Minibinder design against an SH3b domain-containing protein

The site on this SH3b domain-containing protein from Rhodospirillaceae posed a mixed chemical problem: a binder had to satisfy exposed backbone groups, cover aromatic and aliphatic side chains, and accommodate charges of both signs. All structures and outcomes described here came from a structural model and are plausible predictions that have not been checked by experiment.

Target sequence: MPPVARLIRCFFPRGATLVALLLLAQAAVAAESSGLPLPRFVSLRSDEVNLRTGPGVRYPVDWIYTRRDLPVEVIAEFETWRKIRDWQGTEGWVHQSMLAARRMVVVVGSQRRLRAEPDDKALSLALIDPNVTGRLLGCPRSKSYCRVEIENIQGWLKRDEFWGVYQTEYIE

Starting minibinder, 73 residues: MVEKKPVLTVPKDKAEEVKKLKEFDQSNIRVSPFSLYGGGGEDPDTVIFELPPKGFEAIKEELKKKVEELKKK

The two are predicted to dock like this:
């Protein structure tokens, strides 16, 4: 008598089929835009920049910036679009062509002393009103000051007197 | 002094109805021209209204409500 060789469990494991289908469904397309760090400070390249509610021409414009060289913070990316935040807390989406890597600052809070040296007792070169912009020149590691250029005057502001750098950011 | 201006984006087929609203007529609202300088191109199915720099919040909110009502028709 042959053994019960007809003990055919013709039962295919269903788990293998489901696993194969799940693996095929897990291929997600990641939109890799710039490869640059997020968040990061950049600036407006144009005197007219549409700020949209979403990443695309079909999203409504909610604000129009009217000054170039304003500092803004890129906080998200999607294709050719960048989500930005300004120093007033307004957020929205702009096209990447409206941004420049040039680092800028904007004076905040109150009128500030632009100092000749990175020292509280240094000579004041000018008094700078809030919302005035300038070029970021450097932020030494051992100083609570950054060097800036405002209306062709180079001097020093404390890190908490302007917006446009991260508190622990080092720029030489 | 003003670093950005408030605007309202309106569907082109609703723009003339929006212009007839009382809220619109009592305000110094302008139609903004198409501009490629603003980035990303123009949506041909919308128009942009430039709102006054002061007191724009109430006007914008009222017009947005009316636009949403018009979209349901």
């Amino acid at each position: 008598m042959p053994p019960v060789a007809r003990l055919i469990r013709c039962f295919f494991p269903r788990g293998a089929t489901l696993v194969a289908l799940l693996l095929l469904a897990q291929a997600a397309v990641a939109a890799e835009s710039s490869g640059l760090p997020l968040p990061r400070f950049v600036s407006l390249r144009s005197d007219e920049v549409n700020l949209r509610t979403g990443p695309g021409v079909r999203y409504p414009v909610d604000w129009i910036y009217t000054r170039r060289d304003l500092p803004v913070e890129v906080i998200a990316e999607f294709e050719t679009w960048r989500k930005i935040r300004d120093w007033q807390g307004t957020e929205g989406w702009v096209h990447q062509s409206m941004l420049a890597a040039r680092r800028m600052v904007v004076v905040v809070g109150s009128q500030r002393r632009l100092r000749a040296e990175p020292d509280d007792k240094a000579l004041s070169l000018a008094l700078i009103d809030p919302n005035v912009t300038g070029r970021l020149l450097g932020c030494p590691r051992s100083k609570s000051y950054c060097r800036v250029e405002i209306e062709n005057i180079q001097g020093w502001l404390k890190r908490d007197e302007f917006w446009g750098v991260y508190q622990t950011e080092y720029i030489e | 002094m003003v670093e950005k201006k408030p605007v309202l984006t309106v569907p082109k087929d609703k723009a003339e109805e929006v212009k007839k609203l009382k809220e619109f007529d009592q305000s110094n609202i302008r139609v903004s021209p198409f501009s490629l300088y603003g980035g990303g191109g123009e949506d041909p199915d919308t128009v942009i209204f430039e709102l006054p720099p002061k007191g724009f919040e109430a006007i914008k909110e009222e017009l947005k409500k009316k636009v949403e009502e018009l979209k349901k028709k």

Each variant was compared with the parent sequence, meaning the best design up to that point. All changes were made in the binder.

1. Y37L/F56Y changed two loop residues: Tyr37, which grazed target Ser46, Glu48 and Met98, and Phe56, which rested on target Trp63. Predicted binding was essentially unchanged, and the parent sequence was kept. Leu37 lay against target Glu48, which lost its hydrogen bond to binder Ser35. Tyr56 still covered target Trp63, suggesting that either ring could serve there.

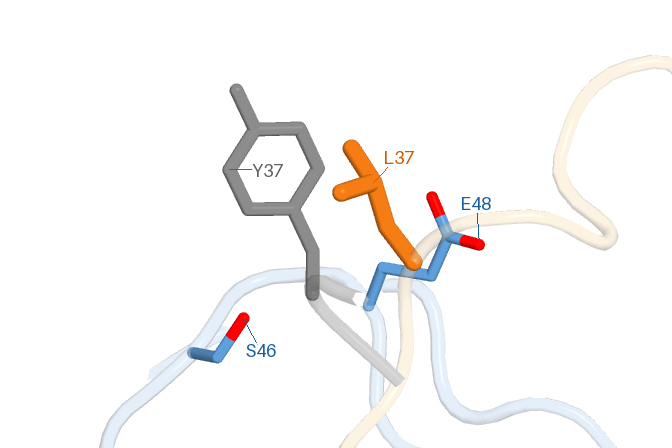
Y37L near target Ser46 and Glu48, with the old side chain in gray, the new one in orange and target residues in blue. Here and below, any dashes link polar atoms that lie close in one sampled model; the text counts only contacts that most of the models share.

2. P6F/T9K altered the first strand, where Pro6 lay against target Trp63, and Thr9 touched target Pro60 and hydrogen-bonded to the backbone of target Val61. The variant came out far behind in the prediction. It could not be placed reliably on the target, perhaps because larger side chains did not fit along this closely held strand.

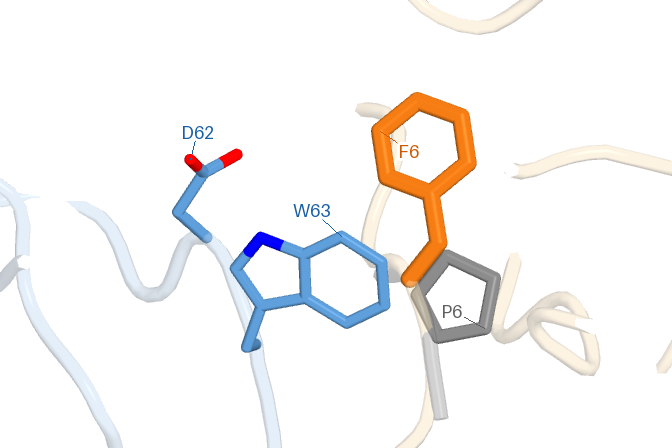
P6F beside target Asp62 and Trp63.

3. T9I/Y37I put isoleucine in place of Thr9, the partner of target Pro60 and Val61, and of the lightly engaged Tyr37. This was computed to be strongly unfavorable, and no dependable binding mode emerged. Isoleucine is branched like threonine but has no hydroxyl, so loss of the Thr9 hydrogen bond may have contributed.

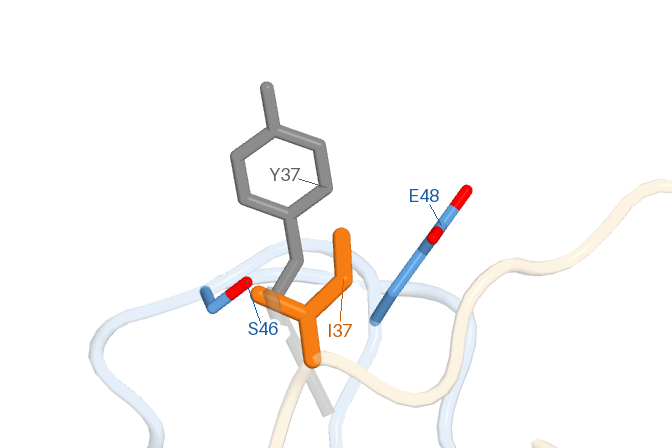
Y37I with target Ser46 and Glu48.

4. G38P/D43S replaced two loop residues: Gly38, whose backbone paired with that of target Asn50, and Asp43, which brushed target Val57 and Arg58. The pair was predicted to diminish binding. Pro38 only skimmed target His95, Ser43 found no lasting partner, and binder Ser35 lost its bond to target Glu48. Proline has a restricted backbone and no amide hydrogen, which probably suited the pairing poorly.

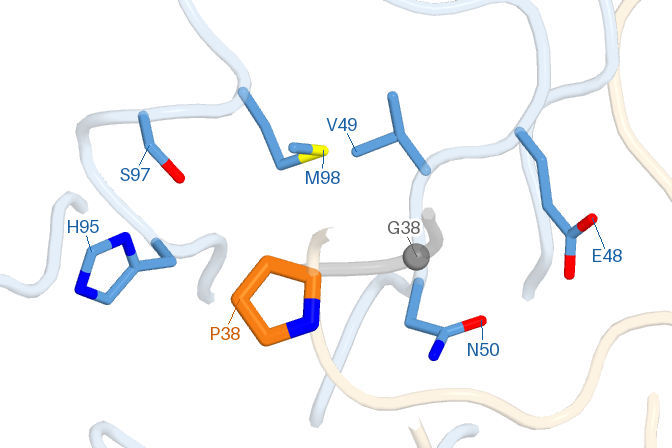
G38P among target Glu48, Val49, Asn50, His95, Ser97 and Met98.

5. T9V/Y37P exchanged the Thr9 hydroxyl, bonded to the backbone of target Val61, for a methyl group and replaced Tyr37 at the fringe of the site. In the prediction, this variant fell far behind. Val9 touched target Pro60 and Val61 without the hydrogen bond, and Pro37 made no stable contact. Binder Lys4 and Gly38 lost hydrogen bonds to target Thr90 and Asn50, respectively, and binder Ile48 left target Val61. Shape alone seemed insufficient at position 9, although proline may also have distorted the loop.

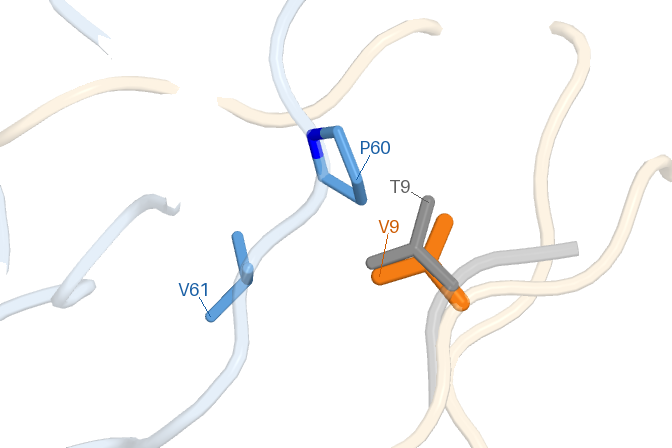
T9V next to target Pro60 and Val61.

6. K5M/I48Q changed Lys5, which paired with the backbone of target Ile64 and leaned on target Thr66, and third-strand Ile48, which touched target Val61. Binding was predicted to diminish sharply. The model gave no trustworthy complex, leaving the cause open, though polar glutamine was plausibly a poor substitute in a hydrophobic contact.

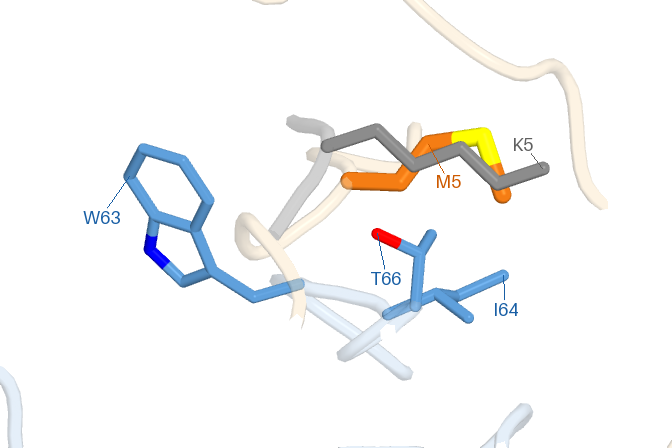
K5M, with the variant superimposed on the earlier pose, near target Trp63, Ile64 and Thr66.

7. P6H/G41M replaced Pro6, lying on target Trp63, and loop residue Gly41, whose backbone bonded to target Arg52. The combination was computed to be unfavorable. His6 still met the tryptophan, but Met41 had no regular partner. Binder Gly38 lost target Asn50, binder Phe56 left target Trp63, and binder Ile48 shifted from target Val61 to Ile64. These scattered effects suggested that the binder sat differently on the site.

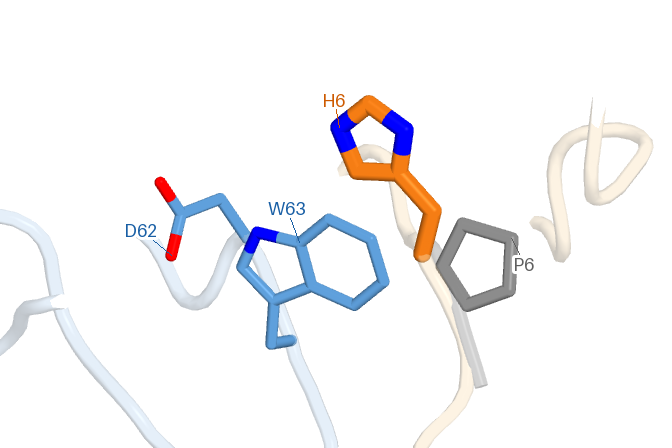
P6H alongside target Asp62 and Trp63.

8. K4Y/P6Y changed two first-strand residues that touched target Trp63. Lys4 also lay against the target's Tyr65 and Thr90, formed a salt bridge with its Asp86, and hydrogen-bonded to its Gln88 and Thr90. The prediction put the variant far behind, with no well-defined placement. Lysine offers a nonpolar stem and a charged tip, and a neutral ring probably could not fill both roles.

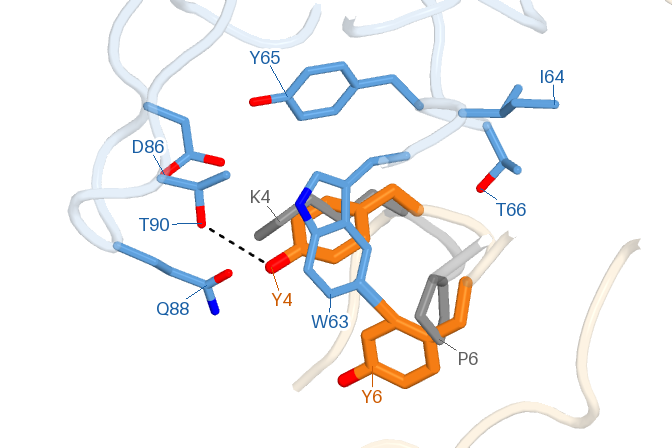
K4Y/P6Y with target residues including Trp63, Tyr65, Asp86, Gln88 and Thr90.

9. G38Y/E42R enlarged Gly38, the backbone partner of target Asn50, and reversed the charge of Glu42, a loop residue without a persistent contact. This variant came out behind in the prediction. The Tyr38 backbone bonded to target Ser97 instead, while Arg42 remained free. A bulky side chain may have prevented the loop conformation that glycine allowed.

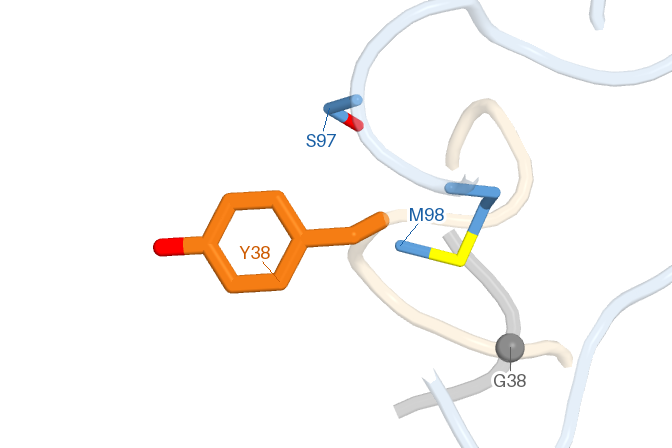
G38Y near target Ser97 and Met98, with the old binder superimposed on the new pose.

10. K4Y/G40Q replaced Lys4, with its polar links to target Asp86, Gln88 and Thr90, and loop residue Gly40, which grazed target Val57, Trp81 and His95. The computed effect was strongly unfavorable. Tyr4 kept contact with target Trp63 and Tyr65 and the bond to Thr90, but lost the other polar links. Gln40 bonded to the target backbone at Glu48 and Asn50 and touched target Met98, and binder Lys64 gained a salt bridge to target Asp62. These gains apparently could not offset the losses at position 4 and of hydrogen bonds from binder Val2, Ser35 and Gly38.

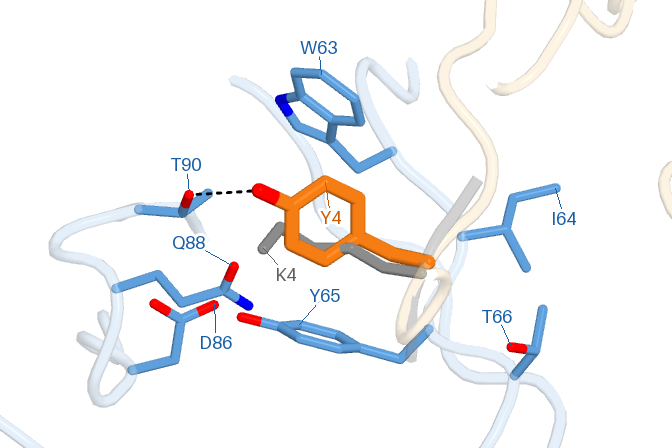
K4Y amid target Trp63, Tyr65, Asp86, Gln88 and Thr90.

11. F34D/E62K changed loop residue Phe34 and second-helix Glu62, neither of which consistently touched the target. The changes were predicted to boost binding, and the variant became the parent sequence. Asp34 formed a salt bridge with target Arg52, Lys62 stayed out of contact, and binder Ser35 lost its bond to target Glu48. The new charge pair was the likeliest explanation, although neither change was tested alone.

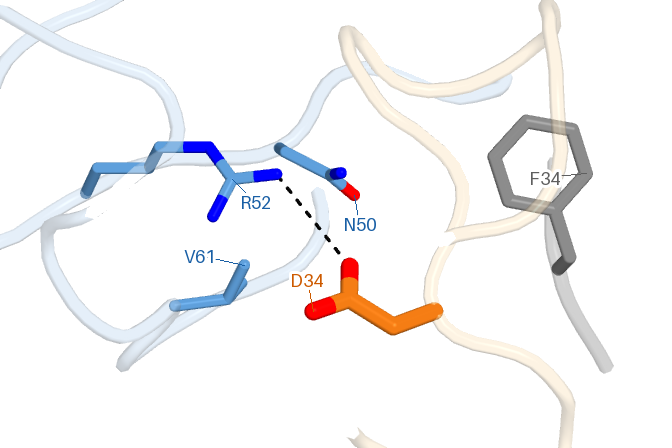
F34D with target Asn50, Arg52 and Val61.

12. K5L/Y37N replaced Lys5, lying along target Ile64 and Thr66, and Tyr37. In the new parent sequence, that tyrosine paired with the backbone of target Asn50 and nestled among target Val57, Trp81, His95 and Met98. Predicted binding diminished greatly, and the model settled on no clear complex. Losing either the lysine's contacts or the tyrosine's ring could have been responsible.

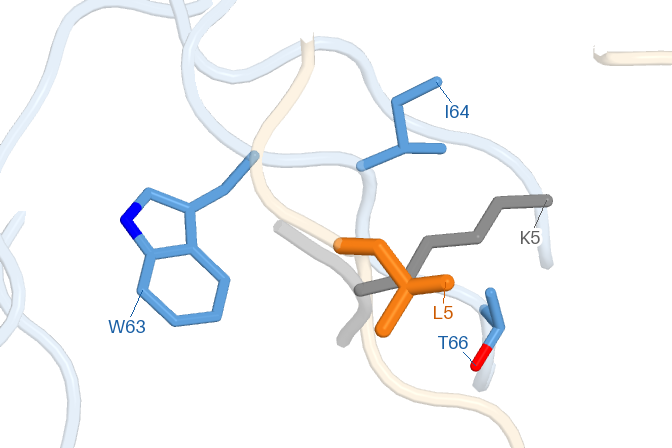
K5L, with the variant overlaid on the earlier pose, beside target Trp63, Ile64 and Thr66.

13. K4V/Y37R shortened Lys4, the partner of target Asp86, and put a charge where Tyr37 met the largely nonpolar patch around target Trp81. The variant was computed to be highly unfavorable and had no reliable bound arrangement. Valine lacks lysine's reach and charge, so it probably could not sustain the polar network, though the arginine may have added to the cost.

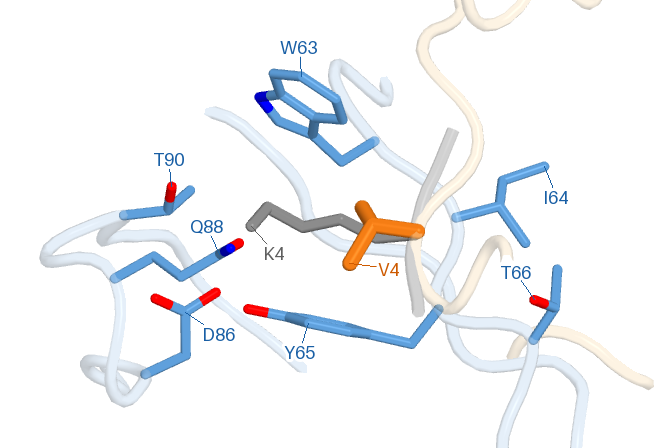
K4V facing target Trp63, Tyr65, Asp86, Gln88 and Thr90.

14. Y37L/G38Y moved the loop's aromatic ring along by one position. Tyr37 had held target Asn50 and the Trp81 patch, while Gly38 only brushed target Glu48, Val49 and Asn50. The prediction placed the variant behind. Leu37 rested on target Glu48, Tyr38 scarcely reached target Ser97 and Met98, and binder Glu3 gained contact with target Asn131. The relocated ring apparently recovered little of what the original had provided.

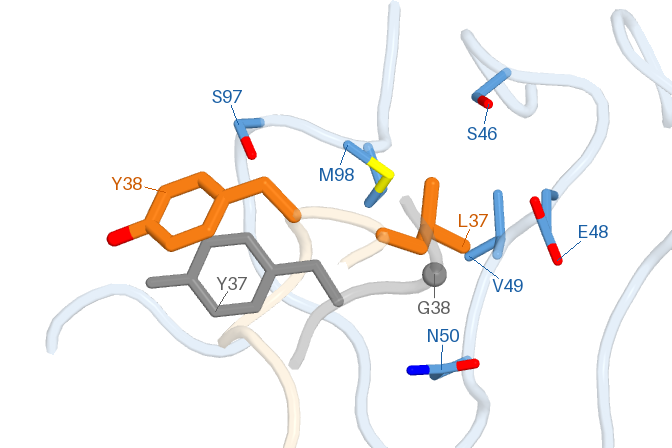
Y37L/G38Y near target Glu48, Asn50, Ser97 and Met98, with the old binder overlaid on the new pose.

15. L8E/T9F changed neighbors in the first strand: Leu8, in slight contact with target Val61, and Thr9, bonded to that valine's backbone. The pair was predicted to diminish binding severely, and no credible placement resulted. Phenylalanine cannot supply threonine's side-chain hydrogen bond, and a charge at position 8 may also have unsettled the strand.

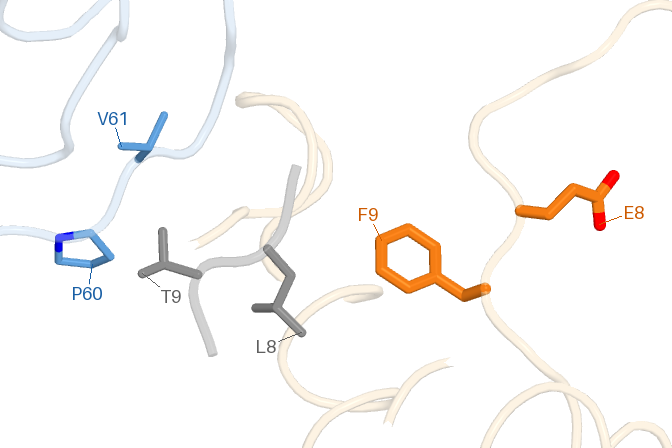
L8E/T9F, with the variant superimposed on the earlier pose, by target Pro60 and Val61.

16. Y37L/E42R replaced Tyr37, engaged with target Asn50 and the Trp81 patch, and the unengaged Glu42. This variant came out ahead in the prediction and became the parent sequence. Leu37 lay against target Glu48, and Arg42 formed a salt bridge with it. Binder Ser35 hydrogen-bonded to the same glutamate, and the binder's Gly38 backbone bonded to target Glu48 and Asn50, while binder Lys5 lost its packing against target Ile64. Both changes had been unfavorable alongside G38Y, so the benefit may have required a loop that could rearrange around glycine.

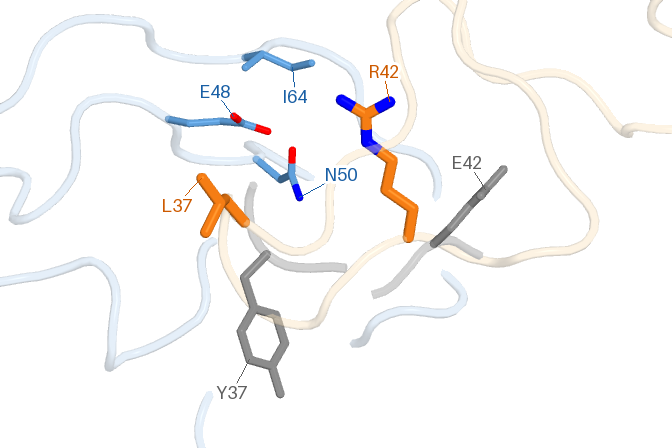
Y37L/E42R with target Glu48, Asn50 and Ile64, the old binder superimposed on the new pose.

17. Q26F/L36N changed two loop residues that had no sustained contact with the target. It was computed to be favorable, and both changes were carried forward. Neither new residue engaged the target, so any effect was presumably indirect. Binder Lys5 again packed against target Ile64, binder Asp34 recovered a lapsed salt bridge with target Arg52, and the binder's Ser35 backbone bonded to target Asn50. Meanwhile, binder Ser35, Leu37 and Gly38 loosened their hold on target Glu48.

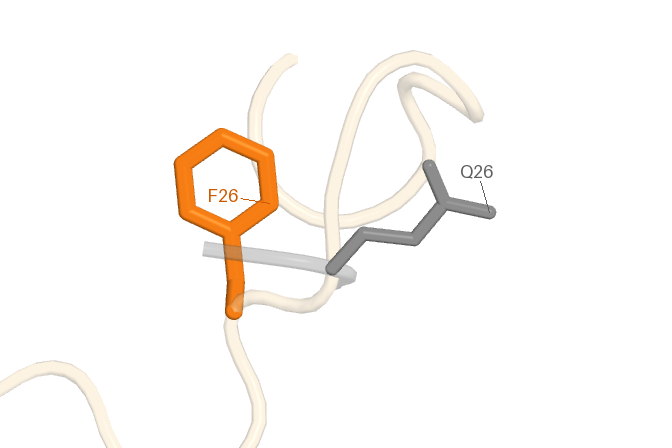
Q26F, with the old binder overlaid on the new pose and no target residue near enough to draw.

18. L37A/K64E trimmed Leu37, now only grazing target Glu48 and Met98, and reversed the charge of second-helix Lys64, which formed a salt bridge with target Asp62. The variant came out about level in the prediction, so the parent sequence stayed. Ala37 remained peripheral, and Glu64 sat near the like-charged aspartate. That bridge seemed dispensable, possibly because binder Lys60 also paired with target Asp62.

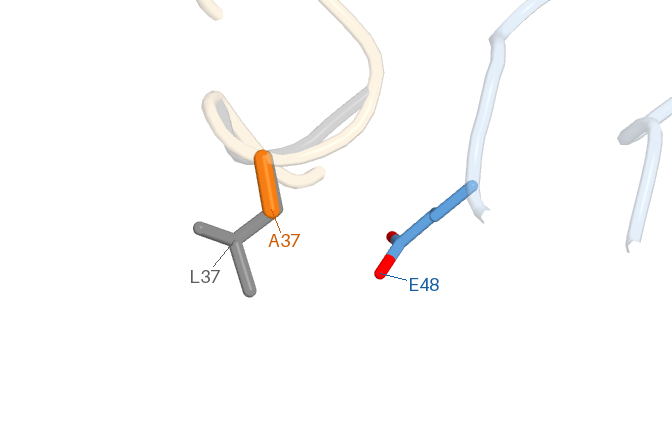
L37A beside target Glu48.

The best design overall was variant 17, which carried Q26F/F34D/L36N/Y37L/E42R/E62K. It came out far ahead of the starting design in the prediction, with a confidently modelled interface.

Final sequence: MVEKKPVLTVPKDKAEEVKKLKEFDFSNIRVSPDSNLGGGGRDPDTVIFELPPKGFEAIKEKLKKKVEELKKK

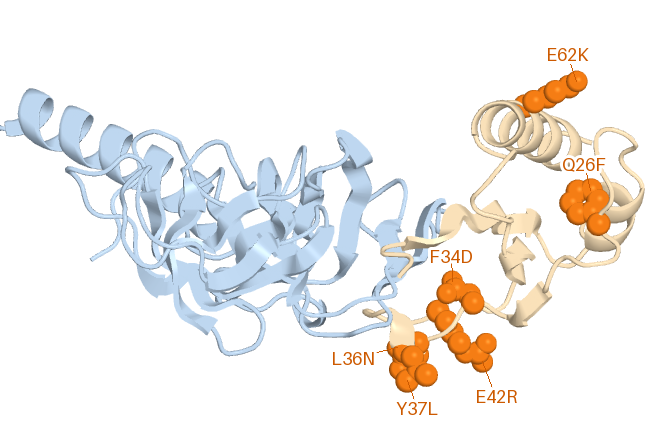
The whole final complex, with the target in pale blue, the binder in pale orange and side chains that differ from the start as orange spheres.

The predictions favored a binder whose N-terminal segment ran along the target, with Glu3, Lys5 and Val7 pairing backbone to backbone with target Thr66, Ile64 and Asp62. They favored lysine at position 4, long enough to cross target Trp63 and Tyr65 and reach Asp86, and threonine at position 9, with a hydroxyl for the backbone of target Val61. Binder Pro6, Val7 and Ile48 supplied nonpolar cover around target Trp63 and Val61. Every variant that altered Lys4, Lys5, Pro6 or Thr9 fell behind, although each carried a second change.

Around that core, the preferred model matched charges: binder Glu3 with target Arg67, binder Asp34 with target Arg52, and binder Lys60 with target Asp62. The binder's Arg42 salt bridge did not persist in the final complex. Each predicted gain included a change in the binder loop spanning positions 34 to 42, where the best side chain at 37 seemed to depend on its neighbors. Overall, the predictions favored tuning that loop while keeping glycine at 38, and avoiding bulky rings at 6, loss of charge at 4 or loss of the hydroxyl at 9.